Substitutions in a minibinder against a gammaproteobacterial sulfide dehydrogenase

The surface covered by the binder on sulfide dehydrogenase from Gammaproteobacteria consisted mostly of loops. It included a glycine-rich stretch, a patch of prolines and isoleucines, and a polar edge bearing a glutamine, a threonine and two glutamates. The 91-residue minibinder lay across it with its third and fourth helices. Nothing was measured experimentally; all structures and binding effects were computed predictions.

Target sequence: MRMIFTLAACAGLMSGPILADELFNQGKDVFQQLAQPSCSICHTLNDAGSSGEIGPKLDDLKPTAEQVANAVTGGVGIMPAFEETLSAEQIKAVAHYVSTASRQ

Starting binder sequence: DRLEMLEYAREKFDKLVEIAKSGDEKAEQAYLAELKKEYEELKKMDVPRFHIIVFMMLVLFAEAYIQNPEERPGYRRMFNRFIERARRLVQ

Predicted complex (target, then binder):
């Protein structure tokens, strides 16, 4: 009765910040590993530990999530378009991650 | 010239596609290794940055193509779109 509900409630409360962390962590995984070519090869983003210098340094650019999503979807210049190889959910996740992480 | 480099990259990727049709994983890996070796040699030469970046992208796309056999049509389209976008930029 009480203990099972209490454990579920505690997990639920932690899930709120964890849900935000999950989208962030999902986006970090896309940034570092799942996107191919990897974002890390071309972009510097301190949170990801990446130091690529071919593309703009994301910590300086501080793009909005919308700007990231648009660029990842359709490409910009020599940045490839990822809509053929990333899902809409993965694009949303990496957009959230980059916009959030570049501001810290 | 930039257009010649883009055509060279496209030809190298098309060759990988033909090799992959055989299903010979050893041939795929050998070709990728050859591309990686050529890239490392290119970086040591005094060649334009554009050529180095395009060749790097070729290697990265080739690797992605090989490693994702169920998604190969998507990676091929992604690479072809990259080449076409780059071609428009330099024309």

Each step made one substitution in the parent sequence, meaning the best binder up to that point, and was judged against it.

Step 1 changed leucine 89 to histidine in the binder's helix 4, where the leucine rested against target Gly77. Relative to the parent sequence, this was predicted to be detrimental to binding. His89 kept no steady contact with the target, suggesting that a polar ring covered the glycine less well than an aliphatic side chain.

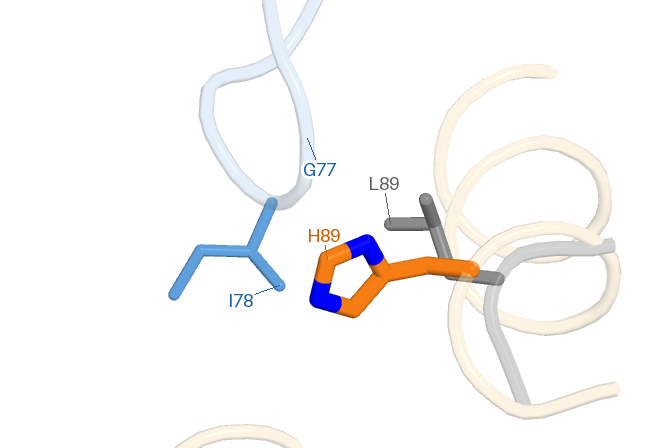
Leucine 89 (gray) to histidine (orange), with target Gly77 and Ile78 in blue. Only one of the repeated predictions is pictured each time, with dashes for its possible hydrogen bonds; the text follows the consensus of the predictions, so the two can differ.

Step 2 examined arginine 85 to threonine in helix 4. The arginine lay along target Gly75 and Val76 and hydrogen-bonded to the Gly75 backbone. Predicted binding was essentially unaffected, and the parent sequence was retained. Thr85 touched target Gly77 instead, which may have offset the lost contacts.

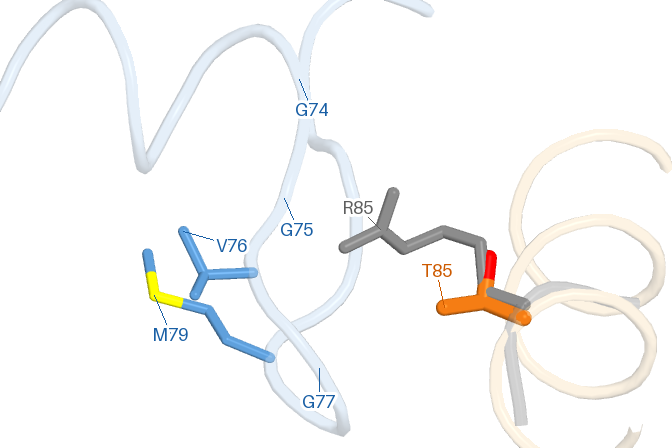
Arginine 85 to threonine, with target Gly74, Gly75, Val76, Gly77 and Met79.

Step 3 changed arginine 77 to proline, at a helix 4 position that leaned on target Glu84 and formed a salt bridge with it. When the proline was introduced, the modelled complex was far weaker. The binder could no longer be placed reliably. Proline removes the charge and lacks the amide hydrogen a helix needs, so either loss could have been responsible.

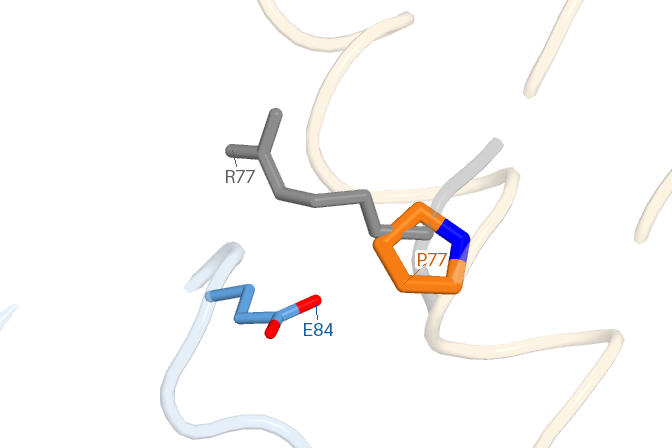
Arginine 77 to proline, with target Glu84.

Step 4 changed glutamate 63 to lysine in helix 3, where the glutamate had no steady contact with the target. With this substitution, the modelled complex seemed more tightly bound, and Lys63 entered the parent sequence. The lysine made no steady contact either, so contacts did not explain the gain. A more favorable overall charge toward the acidic target was one possibility.

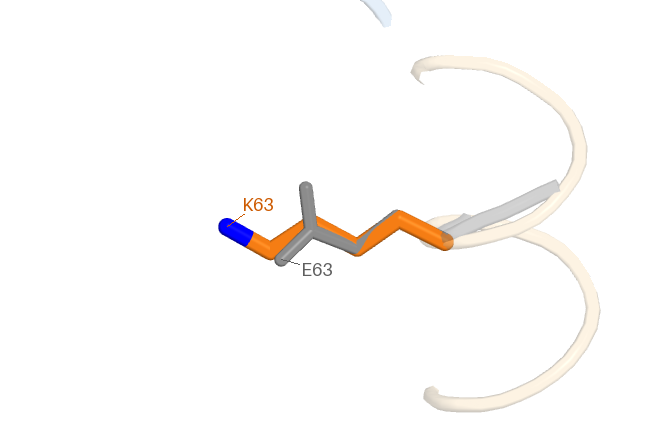
Glutamate 63 to lysine, with no target residue near enough to be drawn.

Step 5 changed arginine 85 to tyrosine. In the new parent sequence, the arginine touched target Gly75 and Val76 and hydrogen-bonded to the Gly77 backbone. The substitution was predicted to be strongly detrimental to binding. Tyr85 exchanged those contacts for a hydrogen bond to the backbone of target Gly74. Since threonine had been tolerated earlier, a bulky, rigid ring fitting poorly against the loop was a likelier cause than the lost charge.

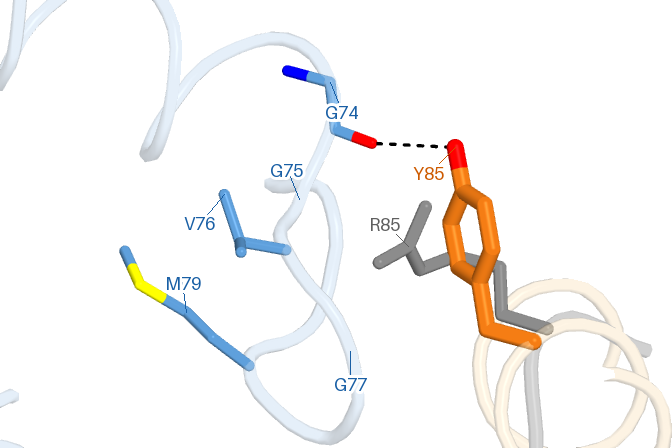
Arginine 85 to tyrosine, beside target Gly74, Gly75, Val76, Gly77 and Met79.

Step 6 examined tyrosine 75 to glutamine in helix 4, where the ring packed against target Gln36 and Thr85. Computed binding was greatly diminished. Gln75 still reached Thr85 and hydrogen-bonded to the Gln36 backbone, while binder Met78 gained contact with target Pro37. These additions apparently could not replace the broad packing face of an aromatic ring.

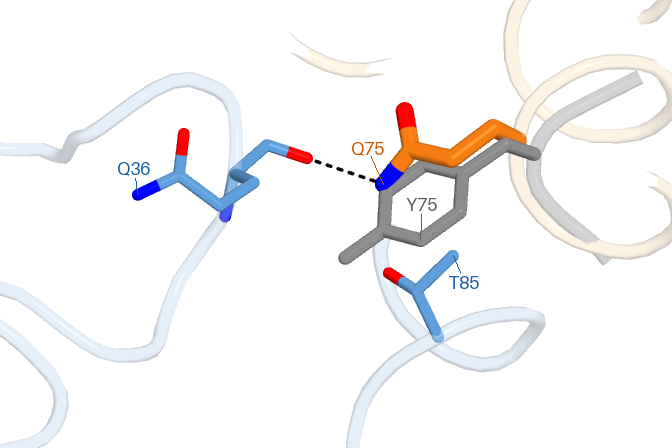
Tyrosine 75 to glutamine, with target Gln36 and Thr85.

Step 7 changed leucine 60 to valine in helix 3, where the leucine sat against target Pro37 and Ile41. Once valine was introduced, the predicted complex was much weaker. No dependable binding arrangement emerged. Valine is also hydrophobic, but it was probably too short to reach both residues, and its branching near the backbone suits a helix less well.

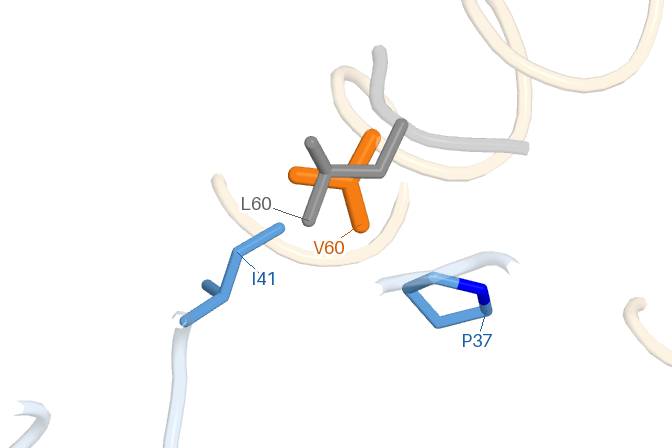
Leucine 60 to valine, with target Pro37 and Ile41.

Step 8 changed glutamate 7 to lysine in helix 1, at a position with no steady target contact. The modelled complex seemed about as tightly bound as before, and the substitution was not kept. Lys7 also stayed clear of the target. The same charge reversal had been favored at position 63, so any benefit seemed to depend on location.

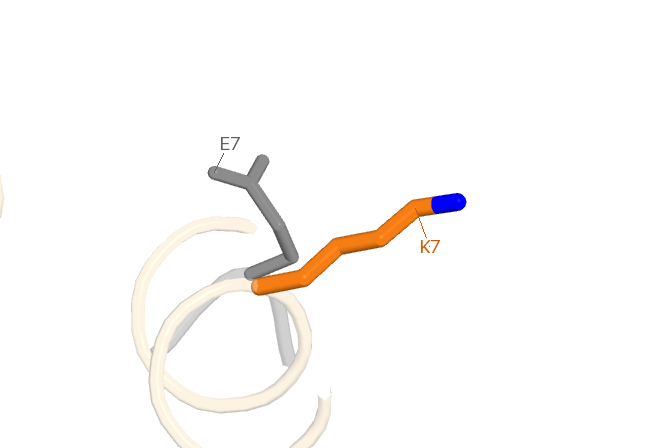
Glutamate 7 to lysine, with no target residue close enough to appear.

Step 9 changed alanine 64 to threonine in helix 3, where the alanine's methyl group met target Gln36. This was expected to be highly detrimental to binding. The binder's position on the target became uncertain. The larger, branched side chain may have crowded a spot where the helix approached Gln36 closely.

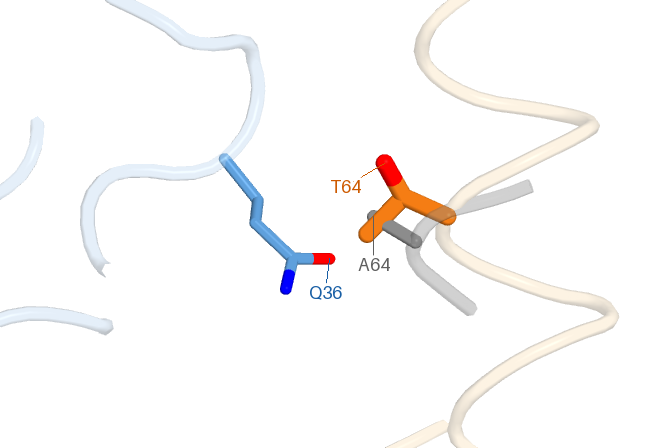
Alanine 64 to threonine, with target Gln36.

Step 10 examined methionine 78 to arginine in helix 4. The methionine nestled among target Pro80, Ala81, Phe82 and Thr85. Predicted binding was sharply diminished, and no well-defined complex was obtained. This largely nonpolar site probably could not repay the cost of stripping water from a charged side chain.

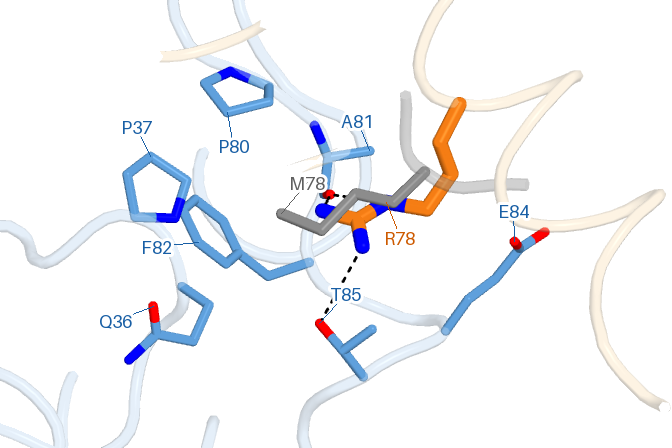
Methionine 78 to arginine, with target residues including Pro37, Pro80, Ala81, Phe82 and Thr85.

Step 11 changed phenylalanine 61 to tyrosine in helix 3, where the ring contacted target Pro37 and Pro80. When the hydroxyl was added, the computed complex was far weaker. Tyr61 still touched both prolines, but binder Met78 lost contact with target Ala81. The contacts changed little for so large an effect; the hydroxyl may have been poorly accommodated in close, nonpolar surroundings.

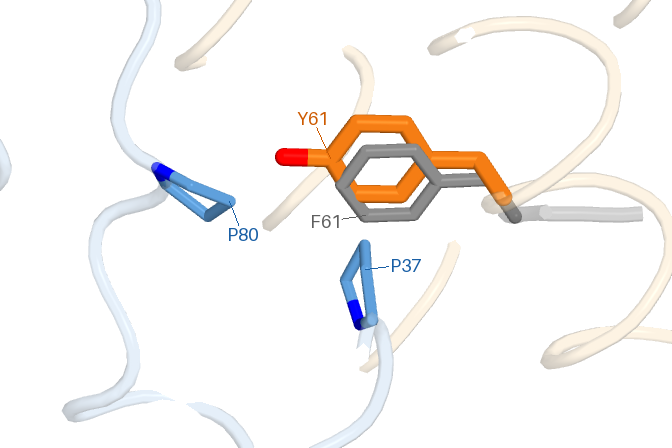
Phenylalanine 61 to tyrosine, with target Pro37 and Pro80.

Step 12 changed isoleucine 53 to methionine in helix 3, where the isoleucine rested on target Ile78. With methionine, the modelled complex seemed much more loosely bound. Met53 kept that contact and also reached target Ile54, so the contacts did not account for the decline. A flexible chain may have packed less firmly than the compact isoleucine.

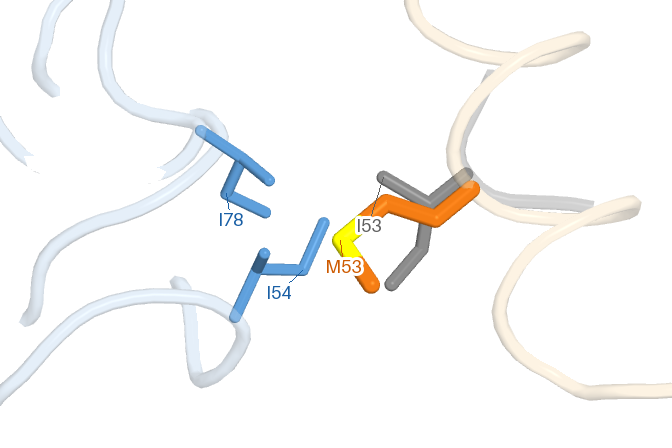
Isoleucine 53 to methionine, with target Ile54 and Ile78.

Step 13 changed arginine 85 to glutamate, replacing the side chain that lay on target Gly75 and Val76 and bonded to the Gly77 backbone. Relative to the parent sequence, this was predicted to be severely detrimental. The variant had no trustworthy placement on the target. Glutamate cannot donate hydrogen bonds to backbone carbonyls and may have been repelled by their oxygens, a penalty that neutral threonine would have escaped.

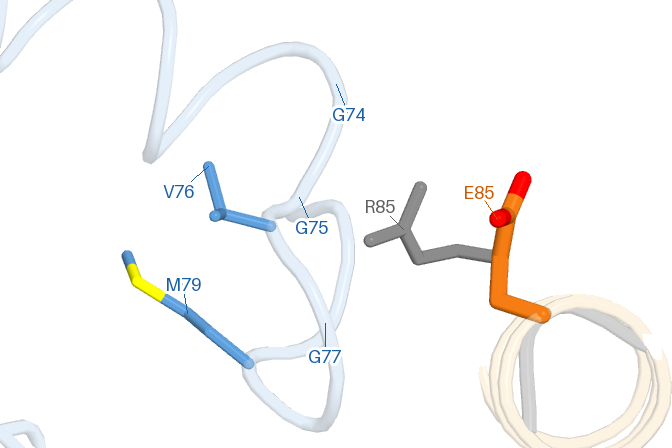
Arginine 85 to glutamate, laid onto the earlier design's pose, with target Gly74, Gly75, Val76, Gly77 and Met79.

Step 14 examined glutamate 71 to lysine in the loop between helices 3 and 4, where the glutamate made no steady target contact. Predicted binding was enhanced, and Lys71 was carried forward. The lysine only grazed target Thr85, but binder Tyr75 gained a hydrogen bond to target Gln36 and binder Arg85 settled against target Gly77. Reversing a negative charge near target Glu83 and Glu84 may have helped the interface seat better.

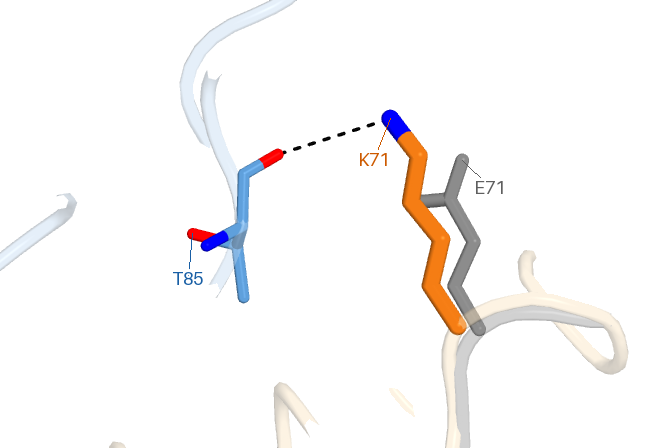
Glutamate 71 to lysine, with target Thr85.

Step 15 changed phenylalanine 61 to isoleucine, replacing the ring that touched target Pro37 and Pro80. When isoleucine was introduced, the computed complex was tighter, and Ile61 joined the parent sequence. It contacted only Pro37, while binder Met78 gained target Pro37 and lost Ala81. Taken with the tyrosine result, this suggested that the position preferred a smaller, wholly nonpolar side chain. The Ala81 contact disappeared in both variants, so its loss alone was unlikely to explain the tyrosine outcome.

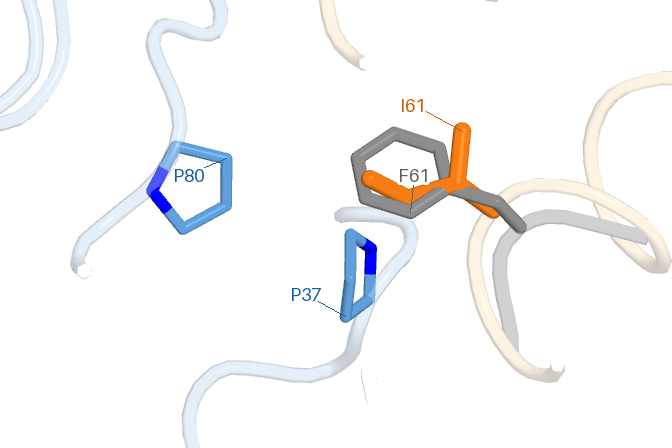
Phenylalanine 61 to isoleucine, with target Pro37 and Pro80.

Step 16 changed arginine 81 to glutamate in helix 4, where the arginine formed a salt bridge with target Glu83. With this reversal, the modelled complex seemed more loosely bound. Glu81 merely brushed target Ala81. The likely costs were the missing salt bridge and a negative charge facing the target's glutamates.

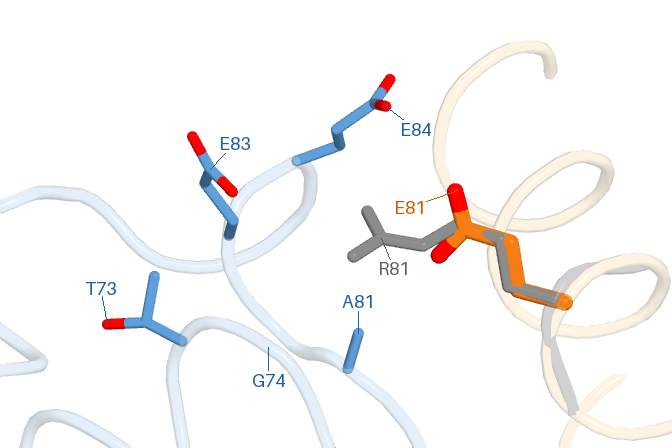
Arginine 81 to glutamate, with target residues including Ala81, Glu83 and Glu84.

Step 17 changed leucine 89 to isoleucine at the helix 4 contact with target Gly77. The substitution was predicted to be roughly neutral for binding, so leucine stayed. Ile89 preserved the contact that histidine had lost, consistent with a site that accepted either aliphatic shape.

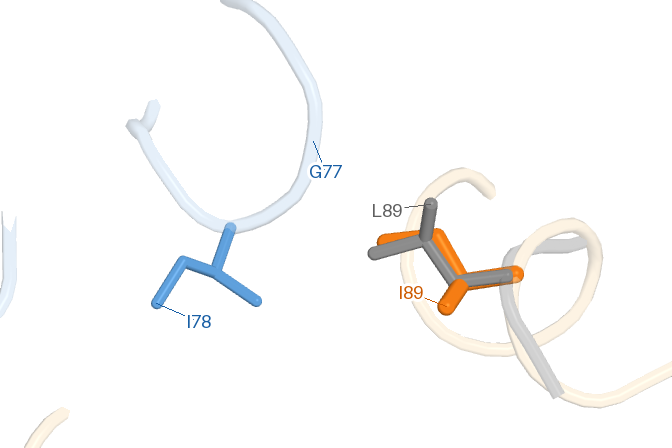
Leucine 89 to isoleucine, with target Gly77 and Ile78.

The best design overall was the one from step 15, combining glutamate 63 to lysine, glutamate 71 to lysine and phenylalanine 61 to isoleucine. Its predicted binding ranked far above that of the starting sequence, and its interface was modelled with confidence.

Final binder sequence: DRLEMLEYAREKFDKLVEIAKSGDEKAEQAYLAELKKEYEELKKMDVPRFHIIVFMMLVLIAKAYIQNPEKRPGYRRMFNRFIERARRLVQ

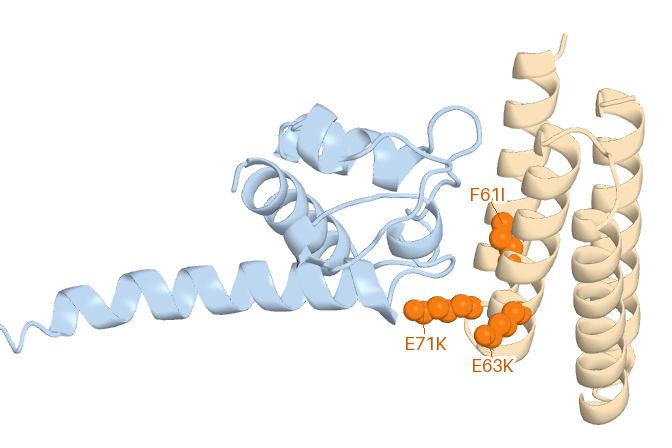
The whole final complex, with the target in pale blue, the binder in pale orange and the substituted side chains Ile61, Lys63 and Lys71 as orange spheres.

The predictions favored a closely fitted nonpolar center. Binder Leu60, Ile61 and Met78 gathered around target Pro37, with Leu60 extending to Ile41 and Met78 to Pro80, Phe82 and Thr85. Isoleucine suited position 53 against target Ile78, and leucine or isoleucine suited position 89 against target Gly77. Binder Met56, Met57 and Phe82 added further packing but were never varied. Around target Gln36, the predictions preferred a small alanine at position 64 and an aromatic tyrosine at 75, with binder Gln67, Asn68 and Tyr75 supplying hydrogen bonds.

At the edges, the predictions favored well-placed positive side chains. Binder Arg77 and Arg81 paired with target Glu84 and Glu83, and lysine outranked glutamate at 63 and 71. In the final model, Lys71 hydrogen-bonded to the backbone of target Thr85, and Arg85 to the backbones of target Gly74, Gly77 and Met79, although threonine had been tolerated at 85 in the starting sequence. The choices to avoid, according to the predictions, were added polarity or charge at 61, 78 and 89, valine at 60, methionine at 53, threonine at 64, glutamine at 75, proline at 77, tyrosine at 85, and glutamate at 81 or 85.